# Substitutions in a minibinder against an ArsR-type protein

The target is a bacterial HTH arsR-type domain-containing protein.

Target sequence: MESVFHALAHPARRQALRYLARESLTAGDLAARFDAAAPTMSRHFSILKEADLIREERRGTSRVYSLNASLAEEVLASVMTLLAIEKDAPE

Starting binder: SIEKIIKKLKKLEKKFSDNKDMRDMIKRKIRRVKEIREGGEEDSEEAQKKLKEIVIEVIDALIEYIENN

Predicted starting complex, target first:
Amino acid sequence: MESVFHALAHPARRQALRYLARESLTAGDLAARFDAAAPTMSRHFSILKEADLIREERRGTSRVYSLNASLAEEVLASVMTLLAIEKDAPE
Amino acid sequence: SIEKIIKKLKKLEKKFSDNKDMRDMIKRKIRRVKEIREGGEEDSEEAQKKLKEIVIEVIDALIEYIENN
Repeated sequence: MESVFHALAHPARRQALRYLARESLTAGDLAARFDAAAPTMSRHFSILKEADLIREERRGTSRVYSLNASLAEEVLASVMTLLAIEKDAPE
Repeated sequence: SIEKIIKKLKKLEKKFSDNKDMRDMIKRKIRRVKEIREGGEEDSEEAQKKLKEIVIEVIDALIEYIENN
């Protein structure tokens, strides 16, 4: 879960998730939505993939990303805990 | 699940009761989620897209809140 919060700490990565919430996109199409250089976007997508926030599927020569919706609900719960909204136990 | 999401949004609304902007944003999300539930299965893929968008928007708003407070 710590890697998930790290992955969410950058606005571009959160915006990538918002695009993927609407549709699955190839790596190229997703990167094209941003003003950053291709290597920068590739690094962002790797961080999201390592956190399991997005899934990668190879379709021939293309890489297609999609949102991990199950984890998104878990992430919501975890952010709420971080804010002490769902905190159940003393530390 | 849509019911779990509604429950979490209601907890957020209560916790942010003293923060009008956050509370009002959360109320709008609750309304949108309830509309998805009541719209039936007309476009279940479309409904899931809308639900995913709402969850991500709430996460984004919460992280932005953390960064500013």

All structures and binding effects here are computed, and would need experiments to confirm them.

## V58S+E67Q

In helix 3 of the starting binder, Val58 grazes target Leu76, and Glu67 forms a salt bridge with target Arg14. The mutant is expected to be a much stronger binder and becomes the incumbent, the design on which further substitutions are made.

Ser58 stays marginal, while Gln67 hydrogen-bonds to the backbone of target Ala9, and binder Val55 gains contact with target Glu73. A neutral amide may suit this spot better than a charge, though neither substitution is tested alone.

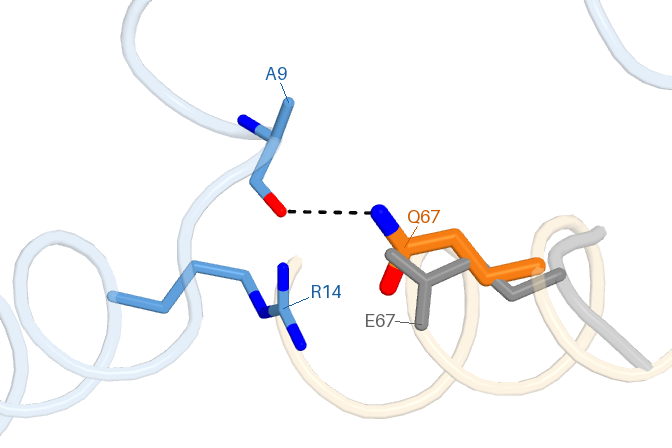
E67Q beside target Ala9 and Arg14, with the old side chain gray, the new one orange and target residues blue. Dashes in these pictures mark polar contacts in a single prediction; the description keeps to bonds found in a majority of the models.

## F16Y+I63P+E64L

Binder Phe16 has no steady target contact, Ile63 rests against target Arg14 and Val79, and Glu64 just reaches that arginine. This mutant scores far below the incumbent and is dropped.

No reliable complex emerges. Proline lacks the backbone NH that a helix needs, so distortion of helix 3 is a plausible cause.

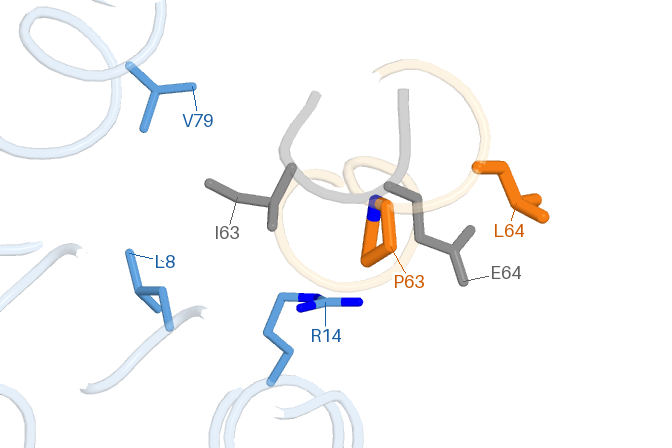
I63P and E64L laid onto the incumbent's pose, with target Leu8, Arg14 and Val79.

## K15Y+I66L

Binder Lys15, in helix 1, brushes target Leu83, which Ile66 meets more fully from helix 3. Predicted binding is essentially unchanged, so the incumbent stays.

Tyr15 lies against target Ile85, and Leu66 keeps the Leu83 contact, as might be expected from a similar hydrophobic side chain. Binder Ile63 trades target Val79 for Phe5.

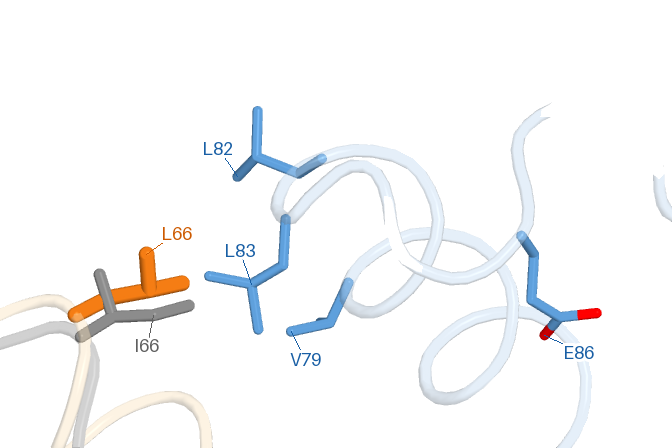
I66L with target Val79, Leu82, Leu83 and Glu86.

## I5Y+I59T

Binder Ile5 skims target Glu73, while Ile59 sits against target Ala72, Val75 and Leu76. The pair comes out far behind in the prediction and is not kept.

Tyr5 makes only glancing contacts, and Thr59 retains just Val75. Binder Glu53 and Val55 also lose some packing, though Ile63 gains some. A smaller, polar residue at 59 probably covers this hydrophobic patch poorly, but Tyr5 may share the blame.

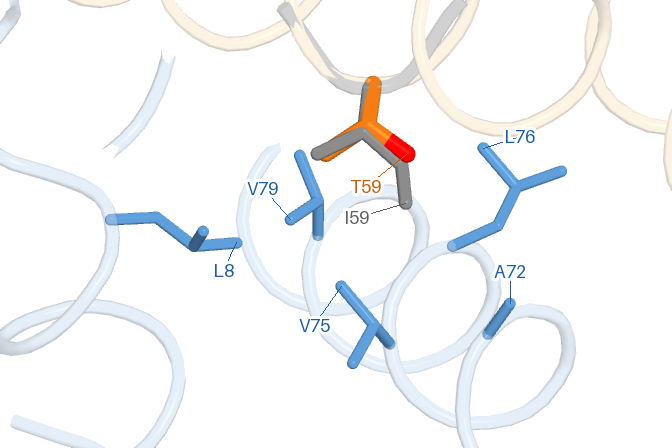
I59T among target Leu8, Ala72, Val75, Leu76 and Val79.

## K8R+I66M

Binder Lys8 stretches from helix 1 across target Leu76, Ala77 and Met80, and Ile66 contacts target Leu83. The mutant scores about level with the incumbent, which is retained.

Arg8 keeps Met80 and exchanges its other packing for a salt bridge with target Glu86. Met66 reaches both Leu82 and Leu83 on the target. These gains and losses may offset one another.

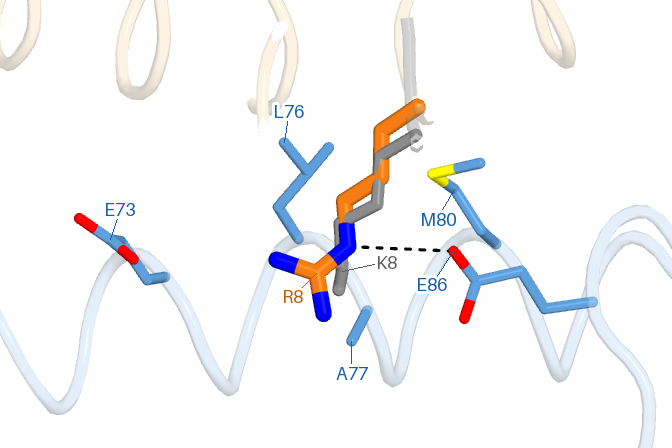
K8R near target Leu76, Ala77, Met80 and Glu86.

## I59T+D60Q+I63E

Along binder helix 3, Ile59 covers target Ala72, Val75 and Leu76, Asp60 forms salt bridges with target Arg14 and Arg18, and Ile63 meets target Arg14 and Val79. The combination is predicted to diminish binding sharply and is discarded.

The binder cannot be placed with confidence. Making hydrophobic positions polar while neutralizing Asp60 likely undermines both packing and charge pairing.

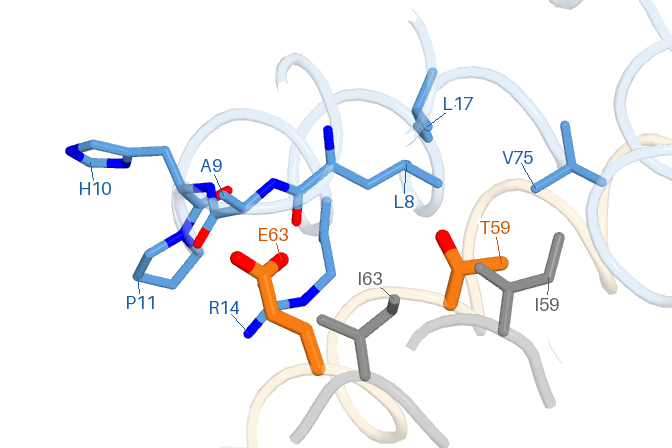
I59T and I63E laid onto the incumbent's pose, with target Leu8, Arg14, Leu17 and Val75.

## S58K+I63T+Q67S

Binder Ser58 lies at the edge of target Leu76, Ile63 contacts target Arg14 and Val79, and Gln67 bonds to the backbone of target Ala9. A much weaker binder is expected, and the incumbent stands.

There is no dependable pose to interpret. Threonine may be too polar for position 63, and serine too short to reach the backbone as glutamine does, but the effects cannot be separated.

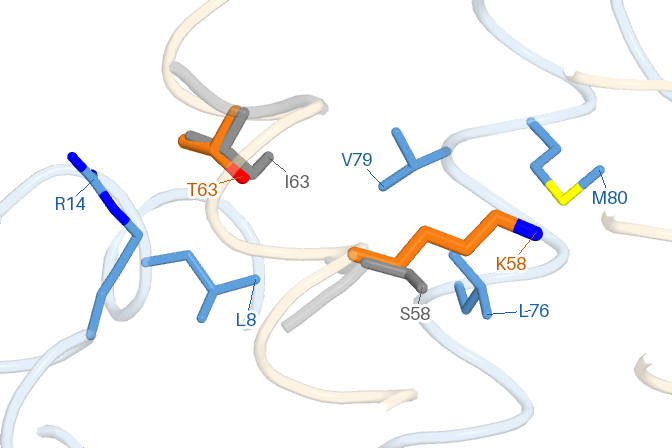
I63T and S58K with target Leu8, Arg14, Leu76, Val79 and Met80.

## I59V+L62D+I63K

Binder Ile59, Leu62 and Ile63 form a hydrophobic strip facing target Ala72, Val75, Leu76, Val79 and Leu83, with Ile63 also against target Arg14. In the prediction this mutant falls far behind, and it is set aside.

Its placement on the target is uncertain. Burying charges against this nonpolar surface is probably costly, and Lys63 could also repel Arg14.

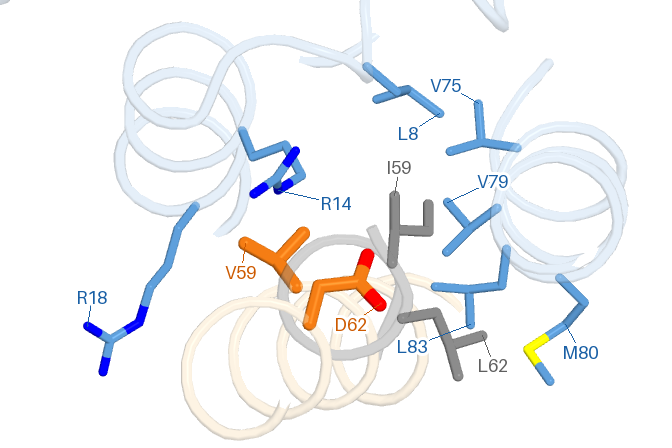
L62D and I59V with target Leu8, Val75, Val79, Met80 and Leu83.

## I63V+I66M

Binder Ile63 leans on target Arg14 and Val79, and Ile66 on target Leu83. The prediction shows little difference, leaving the incumbent in place.

Val63 keeps Arg14 and touches target Leu8 in place of Val79, while Met66 adds target Leu82. Both positions appear to tolerate a change of shape when the side chain stays hydrophobic.

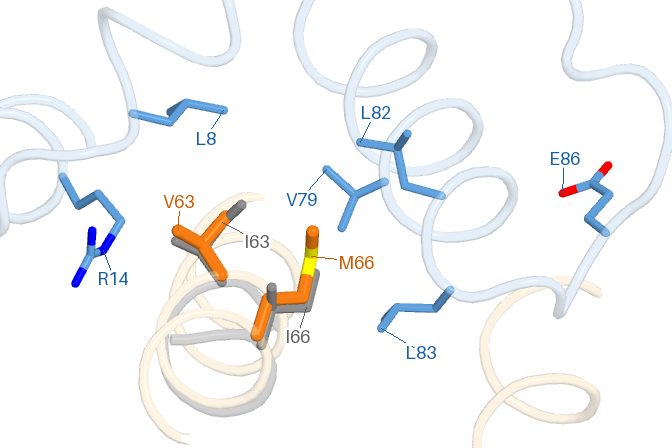
I63V and I66M with target Leu8, Arg14, Val79, Leu82 and Leu83.

## K52R+I63L

Binder Lys52, in helix 3, lies along target Ala21, Leu67 and Ala69, and Ile63 adjoins target Arg14 and Val79. The mutant scores roughly even with the incumbent and is not adopted.

Both new residues preserve those contacts. Arg52 adds a hydrogen bond to the backbone of Ala21, and Leu63 reaches target Leu8, so extra contacts need not improve predicted binding.

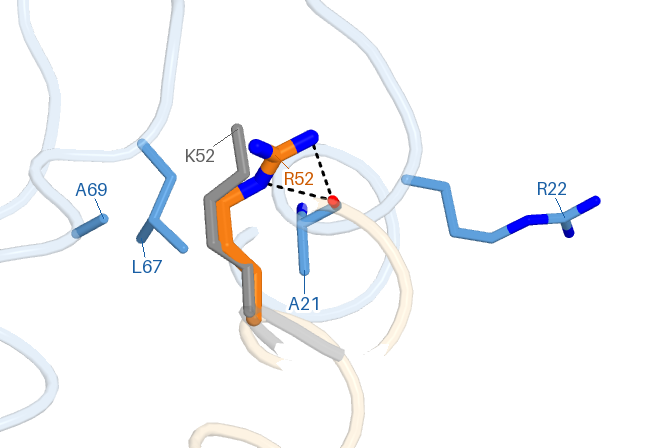
K52R beside target Ala21, Arg22, Leu67 and Ala69.

## K15S+K52Q

Binder Lys15 lightly touches target Leu83, while Lys52 spans target Ala21, Leu67 and Ala69. Binding is expected to stay about the same, and the incumbent carries on.

Ser15 meets target Ile85, Gln52 keeps Leu67 and Ala69, and binder Lys11 loses contact with target Met80. Neither of the removed positive charges seems essential.

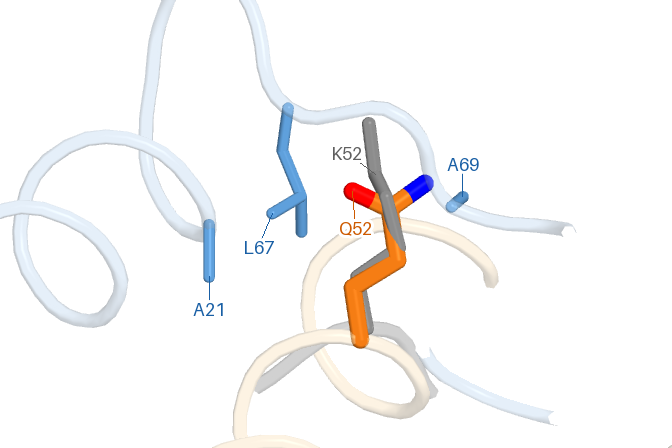
K52Q with target Ala21, Leu67 and Ala69.

## K49E+K52A+D60R

Binder Lys49 grazes target Ala21 and Arg22, Lys52 rests on target Ala21, Leu67 and Ala69, and Asp60 pairs with target Arg14 and Arg18. These substitutions are predicted to diminish binding greatly and are rejected.

No trustworthy arrangement is found. Arg60 would face those arginines with a like charge, making repulsion a likely cause, and Ala52 offers much less surface for packing.

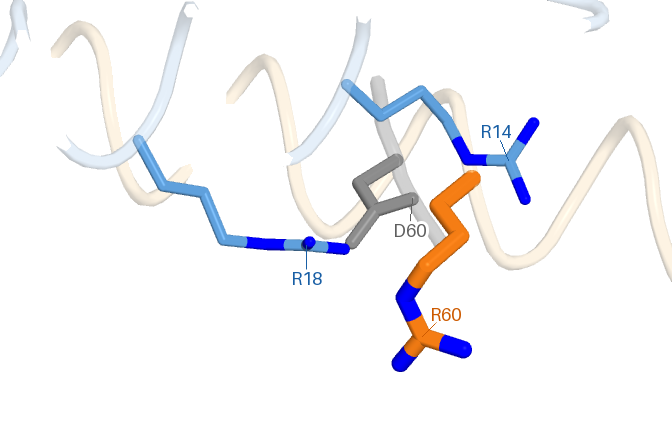
D60R with target Arg14 and Arg18.

## K11Q+K50E+E53S

Binder Lys11, in helix 1, contacts target Met80. In helix 3, Lys50 has no steady partner, and Glu53 lies against target Ala21 and Arg22, forming a salt bridge with the latter. The mutant comes out ahead in the prediction and becomes the incumbent.

Gln11 keeps Met80, while Ser53 hardly reaches the target. Arg22 now pairs with binder Glu50 and Glu46, and binder Glu64 settles against target Arg14. Removing lysines may suit this arginine-rich surface, although no single substitution can be credited.

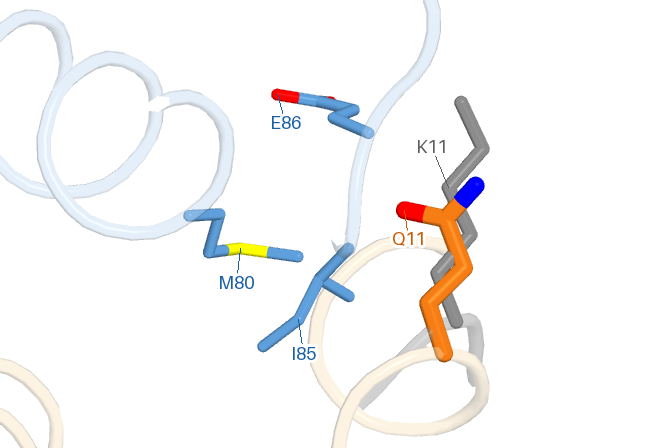
K11Q near target Met80, Ile85 and Glu86.

## L12K+E50I

In the new incumbent, helix 1 residue Leu12 sits against target Met80, and Glu50 pairs with target Arg22. The mutant scores far below it and is not carried forward.

The binder shifts, with Lys12 only brushing target Leu83 and Ile50 finding no steady partner. Helix 1 makes new contacts elsewhere, but its Lys8 leaves target Leu76, Ala77 and Met80. A charge at position 12 may dislodge this helix from its hydrophobic seat.

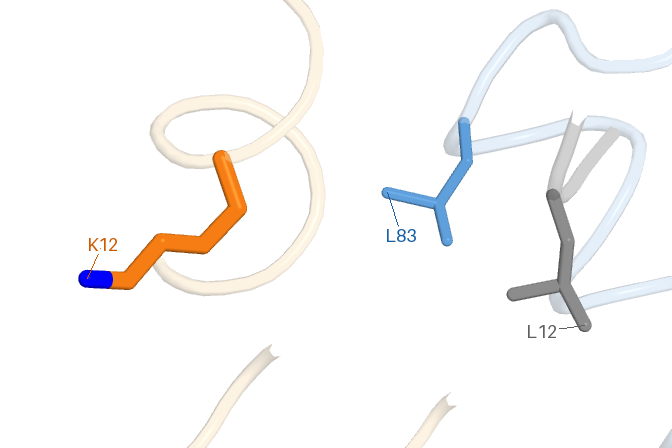
L12K with target Leu83, the incumbent laid onto the mutant's pose.

## K8R+K15H+I63V

Binder Lys8 crosses target Leu76, Ala77 and Met80 and pairs with target Glu86. Lys15 touches target Ile85, and Ile63 meets target Leu8, Arg14 and Val79. The prediction is close to a tie, so the incumbent remains.

Arg8 keeps Ala77 and Met80 and hydrogen-bonds to the backbone of target Glu73. His15 retains Ile85, and Val63 gives up only Val79. Binder Glu50 and Glu64 lose their salt bridges, suggesting that neither bridge is indispensable.

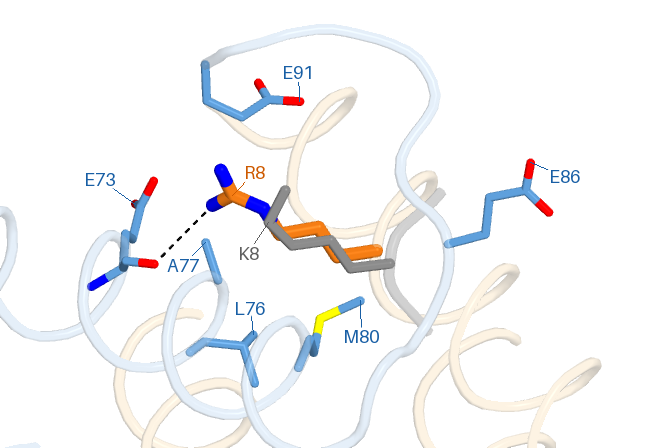
K8R with target Glu73, Leu76, Ala77, Met80 and Glu86.

## K8E+E50D+K52M

Binder Lys8 and Glu50 form salt bridges with target Glu86 and Arg22 respectively, while Lys52 lines target Ala21, Leu67 and Ala69. This mutant is expected to be a far weaker binder, and the incumbent holds.

In a shifted pose, Met52 spreads onto target Leu71, Ala72 and Val75. However, Glu8 loses target Met80 and Glu86, and binder Glu46, Lys49 and Asp50 no longer engage Arg22. Repulsion between Glu8 and Glu86, along with aspartate's shorter reach, may contribute.

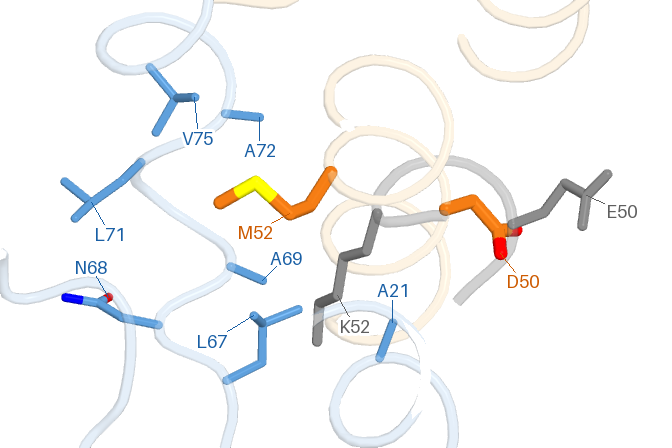
K52M and E50D with target Ala21, Leu67, Ala69, Leu71, Ala72 and Val75.

## K11Q+K50E+E53S+V58S+E67Q

The best design overall combines V58S+E67Q with K11Q+K50E+E53S. It is predicted to bind far more strongly than the starting design, through a confidently modelled interface.

Final binder: SIEKIIKKLKQLEKKFSDNKDMRDMIKRKIRRVKEIREGGEEDSEEAQKELKSIVIESIDALIEYIQNN

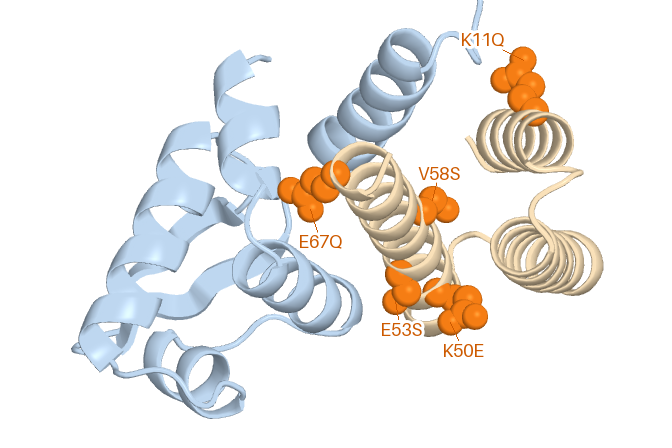
The final complex, with the target pale blue, the binder pale orange and side chains that differ from the start as orange spheres.

The predictions favor a hydrophobic face on binder helix 3, where Val55, Ile56, Ile59, Leu62, Ile63 and Ile66 cover target Leu8, Leu17, Leu67 and the helical surface from Ala72 to Leu83. Position 63 accepts valine or leucine, and 66 leucine or methionine. On helix 1, they favor a nonpolar residue at 12 against target Met80 and a long, positive side chain at 8, whereas 15 is permissive.

Around this core, the favored binder offers an acid at 60 to target Arg14 and Arg18, acids near target Arg22, and glutamine at 67 to the backbone of target Ala9. The predictions argue against proline in helix 3, polar or charged residues at 12, 59, 62 and 63, and charge reversal at 8 or 60, though each of these cautions is inferred from substitutions made in combination.